User: The target is alanine-phosphoribitol ligase from Bacillaceae, possibly one domain of it, and the binder is a nanobody.

Target sequence: MNKEEFIEVAKEIVESDKLELESSFKELGMDSTHVIELLIEYEVEYNIDILDDNLNLDDIKTLGDAYDYISKLVSTK

Starting design: QVQLVESGGGLVQAGGSLRLSCAASGFTSPIVVMAWYRQAPGKEREWVAAIFIRRGIIKYADSVKGRFTISRDNAKNTVYLQMNSLKPEDTAVYYCYVAADQVYWGQGTQVTVSA

Predicted starting complex, target first:
């Protein structure tokens, strides 16, 4: 999965021009609703089921955590 | 407590129309996405239409573009799916999907389109 495209989608949802995979959602001022909105954007974009009974949002703390999780889902599809 | 109340399903002939409603209540966190999914017998559940509330963006699956319209009534916290020009392939259980601090699913309402 292309990291640049992934970050560009996140920039449309997160009002910050300085996004990196190391960026912490907490430090960006994102709460769980922002994280869920971001994940649903990818769910629709890639037509995958990200938000299911097995996802623990506590494991998704940085943009890189989201990238790693979603990359795994797309590759095993 | 969160409640999603779906209505509007039923049996309709091909070419007909139905309007689904989903009333959301009991949320303590802001709602960020309201959407409809469907699942036909023997198939995986698929998204149909979504409203991304903070950005005011609406998206549709290719299979329903031009036939289905998603809308909401902010005052009632209610999302609608207007389904026109229905086809037998649209036969499925339709689920309301509301996202806030987590994702909530409605109980589903059956839509059956006869030839």
């Amino acid at each position: 999965m292309n990291k640049e495209e992934f970050i560009e989608v996140a920039k449309e949802i997160v009002e910050s021009d300085k996004l990196e995979l190391e960026s912490s959602f907490k430090e960006l001022g994102m709460d769980s609703t922002h994280v869920i909105e971001l994940l649903i954007e990818y769910e629709v974009e890639y037509n995958i089921d990200i938000l299911d009974d097995n996802l623990n949002l506590d494991d998704i703390k940085t943009l890189g955590d989201a990238y790693d999780y979603i990359s795994k889902l797309v590759s095993t599809k | 407590q969160v409640q999603l109340v779906e209505s509007g399903g039923g049996l309709v002939q091909a070419g007909g129309s139905l309007r689904l409603s989903c009333a959301a209540s009991g949320f303590t966190s802001p709602i960020v996405v309201m959407a409809w999914y469907r699942q036909a017998p023997g198939k995986e559940r698929e998204w149909v239409a979504a409203i991304f509330i903070r950005r005011g963006i609406i998206k549709y699956a290719d299979s329903v573009k031009g036939r289905f319209t998603i809308s909401r009534d902010n005052a009632k916290n209610t999302v609608y799916l207007q389904m026109n020009s229905l086809k037998p392939e649209d036969t499925a259980v339709y689920y309301c999907y509301v996202a806030a601090d987590q994702v909530y699913w409605g109980q589903g309402t059956q839509v059956t389109v006869s030839a």

How does this design sit on the target?

Advisor: It covers a largely helical, acidic surface. Binder Val33, Phe52 and Tyr97 gather around target Ile40, while binder Arg54, Arg55 and Lys59 form salt bridges with target Glu37 or Glu41. Numbering is sequential along each chain, with no antibody scheme. All structures and binding effects here are computed predictions, not laboratory measurements. Each mutant is compared with the template, the best design so far.

User: What does Pro30Asp + Gln102Gly do?

Advisor: Pro30 in CDR1 grazes target Thr33, and Gln102 in CDR3 grazes target Ile36. Predicted binding is essentially unchanged, so the template stays. The replacements make equally faint contacts, suggesting that neither position contributes much.

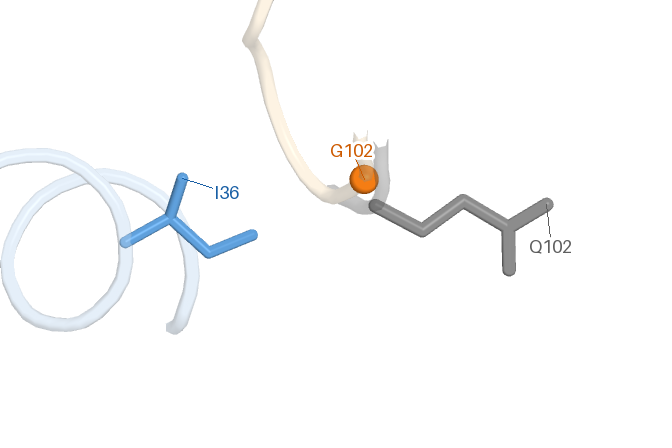
Gln102Gly beside target Ile36, with the old side chain gray, the new one orange and the target blue. Each close-up shows one of several predicted models, with close polar atoms joined by dashes; a bond that most other predictions lack is treated as absent in the text.

User: And Ser29Ile?

Advisor: Ser29 in CDR1 only brushes target Thr33. Predicted binding is stronger, and this mutant becomes the template. Isoleucine touches Thr33 just as lightly, so the contacts do not explain the gain.

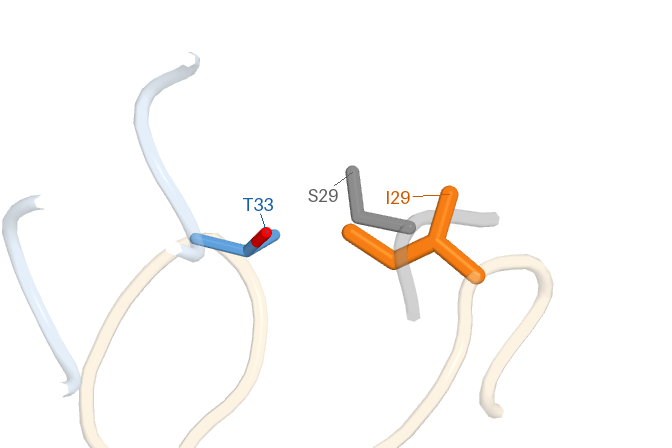
Ser29Ile next to target Thr33.

User: What about Lys59Leu + Asp101Ile?

Advisor: Lys59 in CDR2 forms a salt bridge with target Glu41 and rests against Val44. Asp101 in CDR3 skims target Ser32, Thr33 and Ile36. The pair brings a large predicted loss, and the model cannot place the binder reliably. Removing lysine's charge pairing is a plausible cause, though the substitutions are not separated.

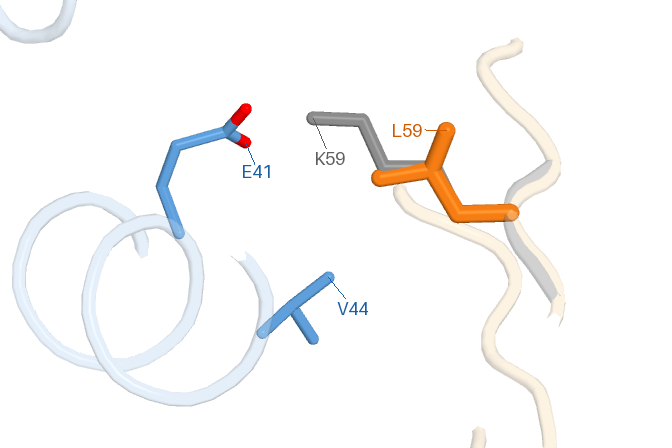
Lys59Leu laid onto the template's pose, with target Glu41 and Val44.

User: How does Phe52Ser fare?

Advisor: The ring of Phe52 in CDR2 lies against target Ile40 and Glu41. By the model, this mutant is far less likely to bind. No dependable pose emerges, but small, polar serine probably leaves uncovered the surface that the ring buries.

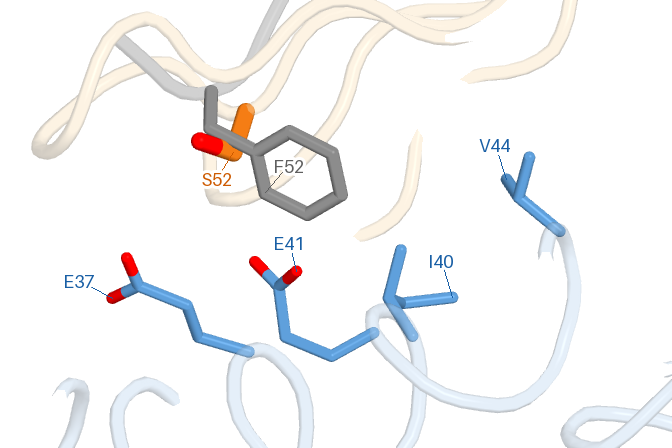
Phe52Ser with target Glu37, Ile40, Glu41 and Val44.

User: What happens with Val32Ala?

Advisor: In this template, Val32 of CDR1 lightly touches target Thr33 and Glu37. Predicted binding is much weaker. Alanine keeps those faint contacts, and the backbone of binder Ala100 gains a hydrogen bond to Thr33. However, binder Arg54 loses its hydrogen bond to Thr33, and Arg55 leaves target Ile13. Valine may help position the neighboring loop.

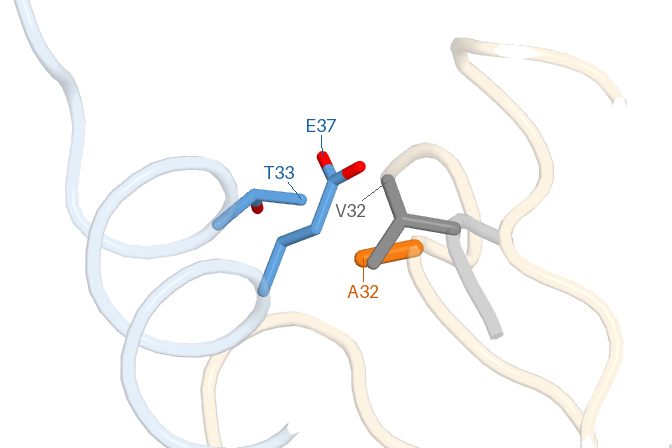
Val32Ala near target Thr33 and Glu37.

User: And Asp101Glu?

Advisor: Asp101 sits at the fringe of target Ser32, Thr33 and Ile36. Predicted binding is about the same, and the template is kept. Glutamate preserves both the charge and the marginal contacts, so its extra length seems to add nothing.

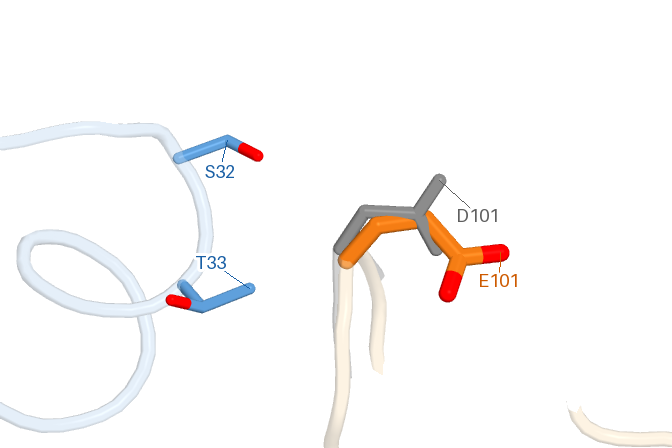
Asp101Glu beside target Ser32 and Thr33.

User: What does Arg54Lys do?

Advisor: Arg54 in CDR2 hydrogen-bonds to target Thr33, including its backbone, and to His34. It also leans on His34 and forms a salt bridge with Glu37. The substitution is predicted to destabilize the complex greatly, leaving no trustworthy pose. Positive charge alone appears insufficient: lysine lacks the flat guanidinium group that donates hydrogen bonds in several directions.

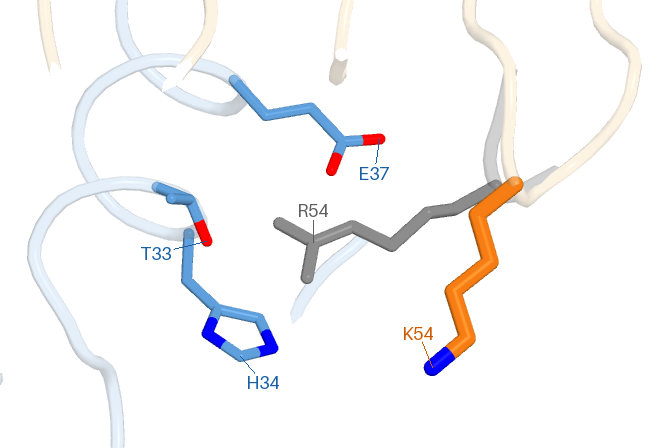
Arg54Lys laid onto the template's pose, with target Thr33, His34 and Glu37.

User: How about Val33Ala?

Advisor: Val33 in CDR1 presses against target Ile40. Predicted binding is reduced. Alanine hardly reaches Ile40, which suggests that the missing methyl groups provide useful hydrophobic contact.

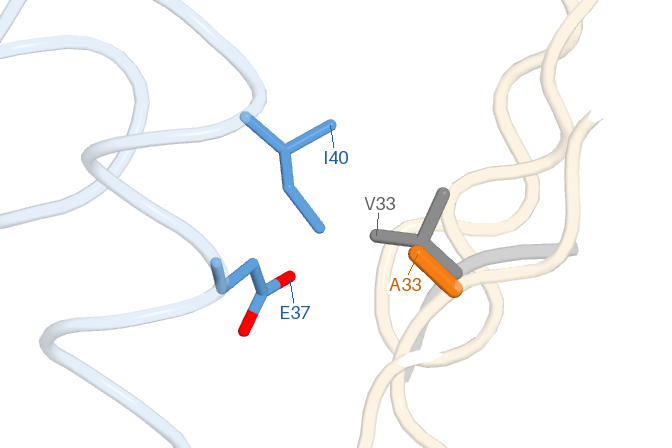
Val33Ala with target Glu37 and Ile40.

User: And Arg54Trp?

Advisor: Arg54 supplies the polar network with target Thr33, His34 and Glu37. The predicted loss is large. Tryptophan lies against target Met30, His34 and Glu37 and makes a backbone hydrogen bond to Glu37. Nearby binder residues gain contacts, although Arg55 loses its salt bridge to target Glu12. The added packing apparently cannot replace arginine's hydrogen bonds and charge.

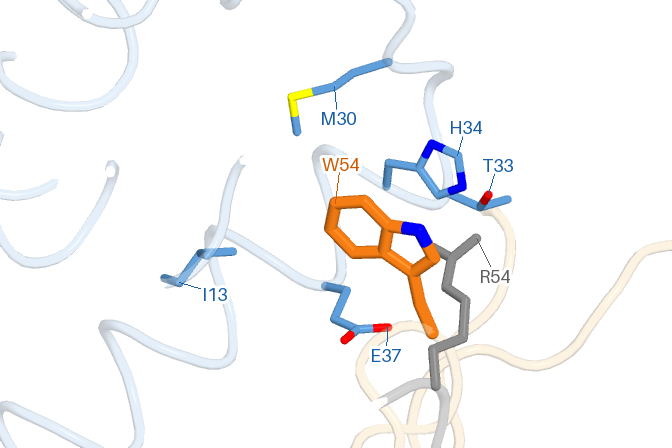
Arg54Trp among target Ile13, Met30, Thr33, His34 and Glu37.

User: What comes of Val33Ser?

Advisor: Val33 provides nonpolar contact with target Ile40. Predicted binding is weaker with serine, which scarcely meets Ile40. Binder Arg54 and Arg55 gain some packing, but Arg54 loses its hydrogen bond to target His34. As with alanine, poorer coverage of Ile40 is the likely cost.

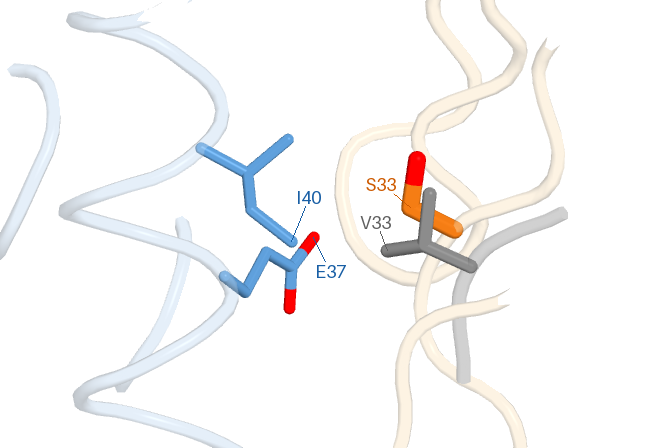
Val33Ser near target Glu37 and Ile40.

User: What about Phe52Leu?

Advisor: Phe52 covers target Ile40 and Glu41. Predicted binding is sharply reduced, and the pose is uncertain. Taken with the serine mutant, this suggests that the site needs the breadth of an aromatic ring as well as hydrophobicity.

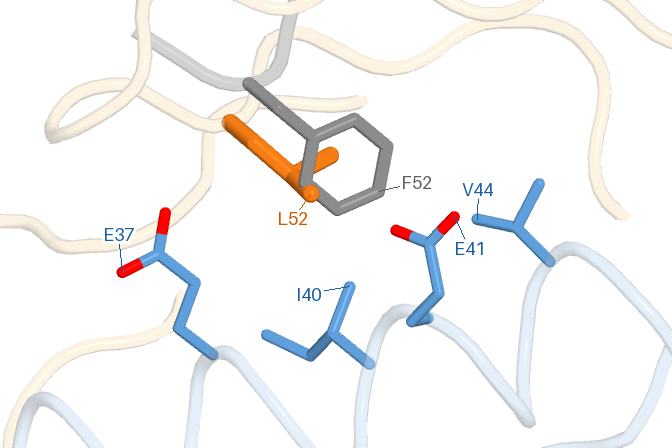
Phe52Leu with target Glu37, Ile40, Glu41 and Val44.

User: How does Ile29Phe + Ile57Thr turn out?

Advisor: Ile29 brushes target Thr33, while Ile57 in CDR2 has no consistent target partner. The model makes this mutant less likely to bind. Phe29 and binder Pro30 settle against Thr33, and Thr57 remains unengaged. Binder Arg54 gains contact with target Glu37 but loses its hydrogen bond to His34, and framework Arg45 loses a salt bridge to target Asp49. Those losses may outweigh the new packing, but neither substitution can be singled out.

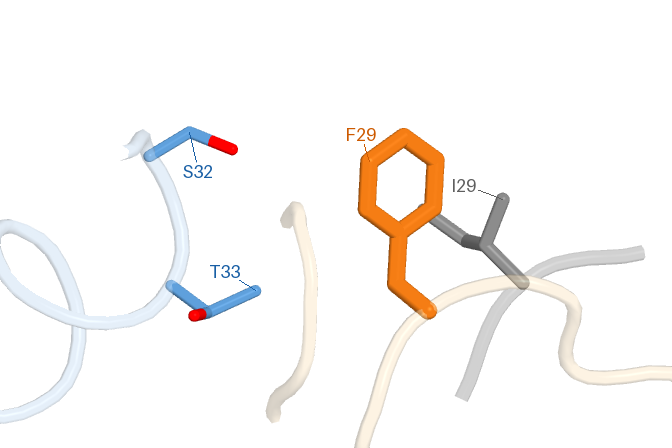
Ile29Phe beside target Ser32 and Thr33.

User: And Arg55Val + Val103Leu?

Advisor: Arg55 in CDR2 forms salt bridges with target Glu12, Glu37 and Glu41 and rests on Ile13. Val103 in CDR3 contacts target Leu51. Predicted binding is improved, making this the template, with Ile29 retained.

Val55 only skims target Glu12, Ile13 and Glu15, while Leu103 stays against Leu51. Binder Val32 now presses on target Thr33, Phe52 reaches target Ile13, and the Ile53 backbone hydrogen-bonds to target Glu37. Binder Tyr37, Arg45 and Arg54 give up polar contacts. A closer fit of the loops may compensate for the lost salt bridges, though the credit belongs to the pair.

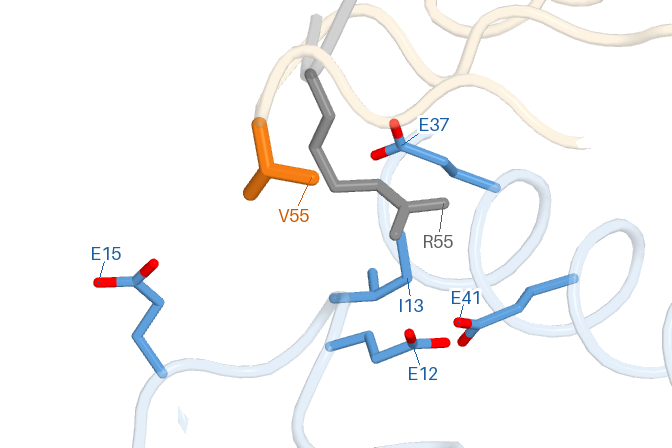
Arg55Val with target Glu12, Ile13, Glu15, Glu37 and Glu41.

User: What does Ile53Leu + Asp101Ile do?

Advisor: Ile53 in CDR2 bonds to target Glu37 through its backbone, and Asp101 grazes target Thr33 and Ile36. The result is a predicted loss. Leu53 keeps the backbone bond and Ile101 sits more closely on Thr33, so the contacts offer no clear explanation.

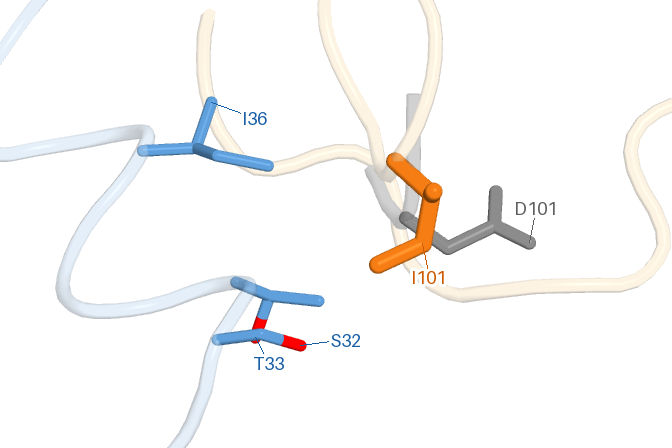
Asp101Ile near target Ser32, Thr33 and Ile36.

User: How about Val32Ile + Val55Arg?

Advisor: Val32 now rests against target Thr33 and Glu37, while Val55 lightly touches target Glu12, Ile13 and Glu15. Together the substitutions are predicted to destabilize the complex. Ile32 keeps valine's partners, Arg55 regains target Ile13 and salt bridges to Glu37 and Glu41, and binder Tyr37 gains contacts. Yet binder Val33 and Ile53 lose their contacts with Glu37, and Phe52 leaves Ile13. The pair seems to undo the template's closer fit.

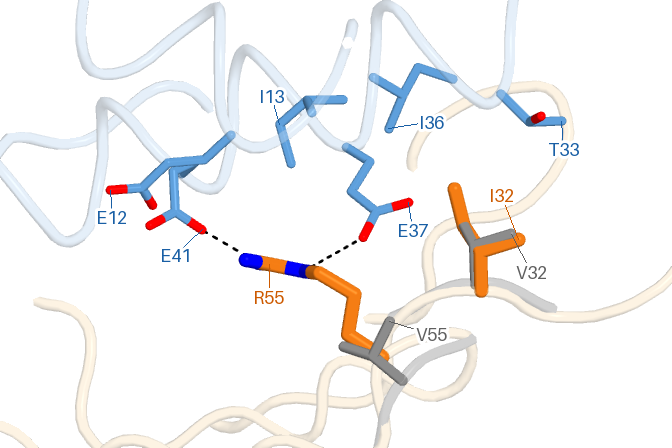
Val55Arg + Val32Ile, with the old binder laid onto the new pose, beside target Glu12, Ile13, Thr33, Ile36, Glu37 and Glu41.

User: And Val32Leu?

Advisor: Val32 spans target Thr33 and Glu37. With leucine, predicted binding is weaker. Leu32 keeps only Thr33, binder Val33 and Ile53 lose their hold on Glu37, and Arg54 loses a salt bridge to target Asp31. Despite new CDR2 contacts with target Ile13 and Glu41, the longer side chain probably shifts the loops unfavorably.

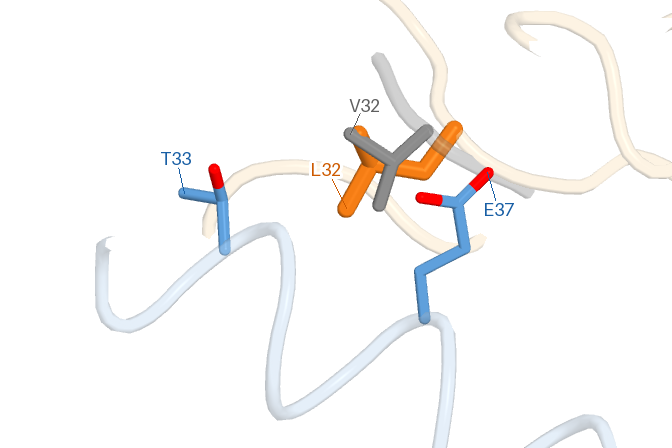
Val32Leu next to target Thr33 and Glu37.

User: What happens with Ile57Leu?

Advisor: In the current template, Ile57 lies against target Glu12. This substitution gives a predicted gain and is carried into the template. Leucine keeps Glu12 and also reaches target Ile13, perhaps because branching farther from the backbone suits that nonpolar patch.

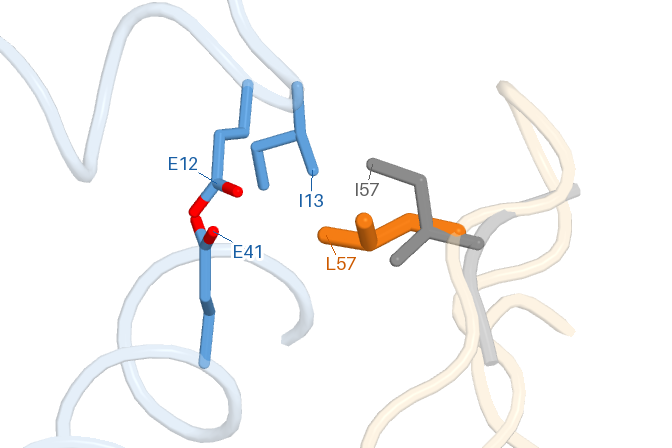
Ile57Leu with target Glu12, Ile13 and Glu41.

User: What about Val32Leu + Leu57Ser?

Advisor: Val32 contacts target Thr33 and Glu37, and Leu57 contacts target Glu12 and Ile13. Predicted binding is greatly reduced. Leu32 again retains only Thr33, and Ser57 has no lasting partner. Binder Val33, Phe52 and Ile53 lose contacts with Glu37, although Tyr37, Arg45 and Arg54 recover polar ones elsewhere. Val32Leu alone costs less on the preceding template, so losing leucine's packing at position 57 probably adds to the damage.

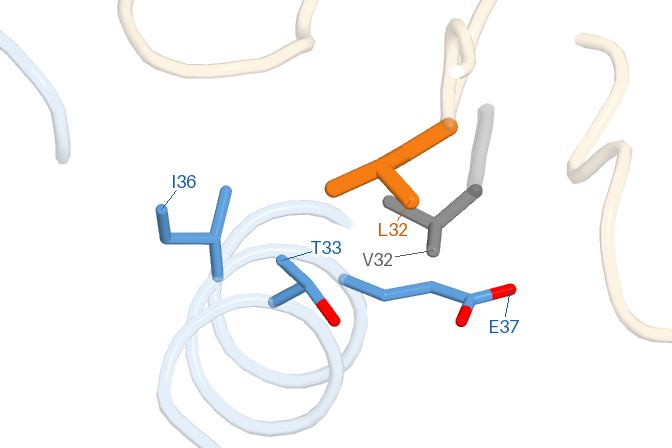
Val32Leu near target Thr33, Ile36 and Glu37.

User: Which design is best overall?

Advisor: The one carrying Ser29Ile + Arg55Val + Ile57Leu + Val103Leu. Its predicted binding is far stronger than the starting design's, and its interface is modelled with confidence.

Final design: QVQLVESGGGLVQAGGSLRLSCAASGFTIPIVVMAWYRQAPGKEREWVAAIFIRVGLIKYADSVKGRFTISRDNAKNTVYLQMNSLKPEDTAVYYCYVAADQLYWGQGTQVTVSA

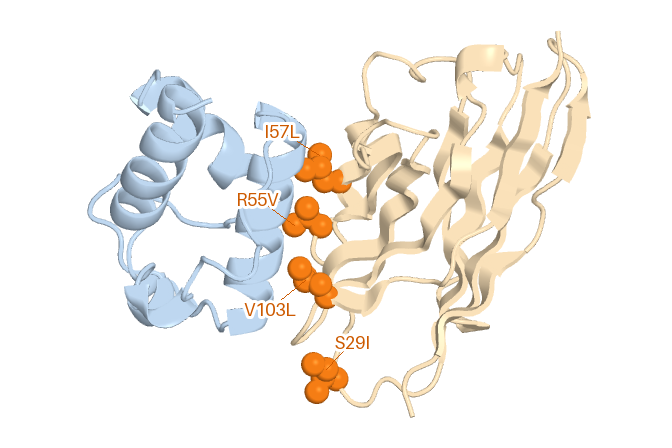
The whole final complex, with the target pale blue, the binder pale orange and side chains that differ from the start as orange spheres.

User: What does this target want from a binder?

Advisor: The predictions favor a closely fitted hydrophobic center bordered by well-placed positive charges. At the center, aromatic Phe52 and Val33 cover target Ile40. Binder Tyr97, Trp47 and Leu103 extend the packing over target Ile40, Val44 and Leu51, respectively, though none is varied alone.

At the border, the model favors arginine at binder position 54, pairing with target Asp31 and Glu37 and hydrogen-bonding to Thr33. Binder Lys59, which pairs with target Glu12, Glu41 and Glu45, is probably worth keeping too. Near target Ile13, the predictions favor nonpolar side chains: Leu57, and Val55 when introduced with Leu103. Binder position 32 does best with valine, and Ile29 helps for reasons the contacts leave open.

The predictions argue against shrinking Val33, resizing Val32, trading Phe52 for serine or leucine, or replacing Arg54 with lysine or tryptophan. Even on this acidic surface, extra salt bridges do not guarantee a predicted gain, and the favored designs keep their loops seated closely around target Glu37 and Ile40.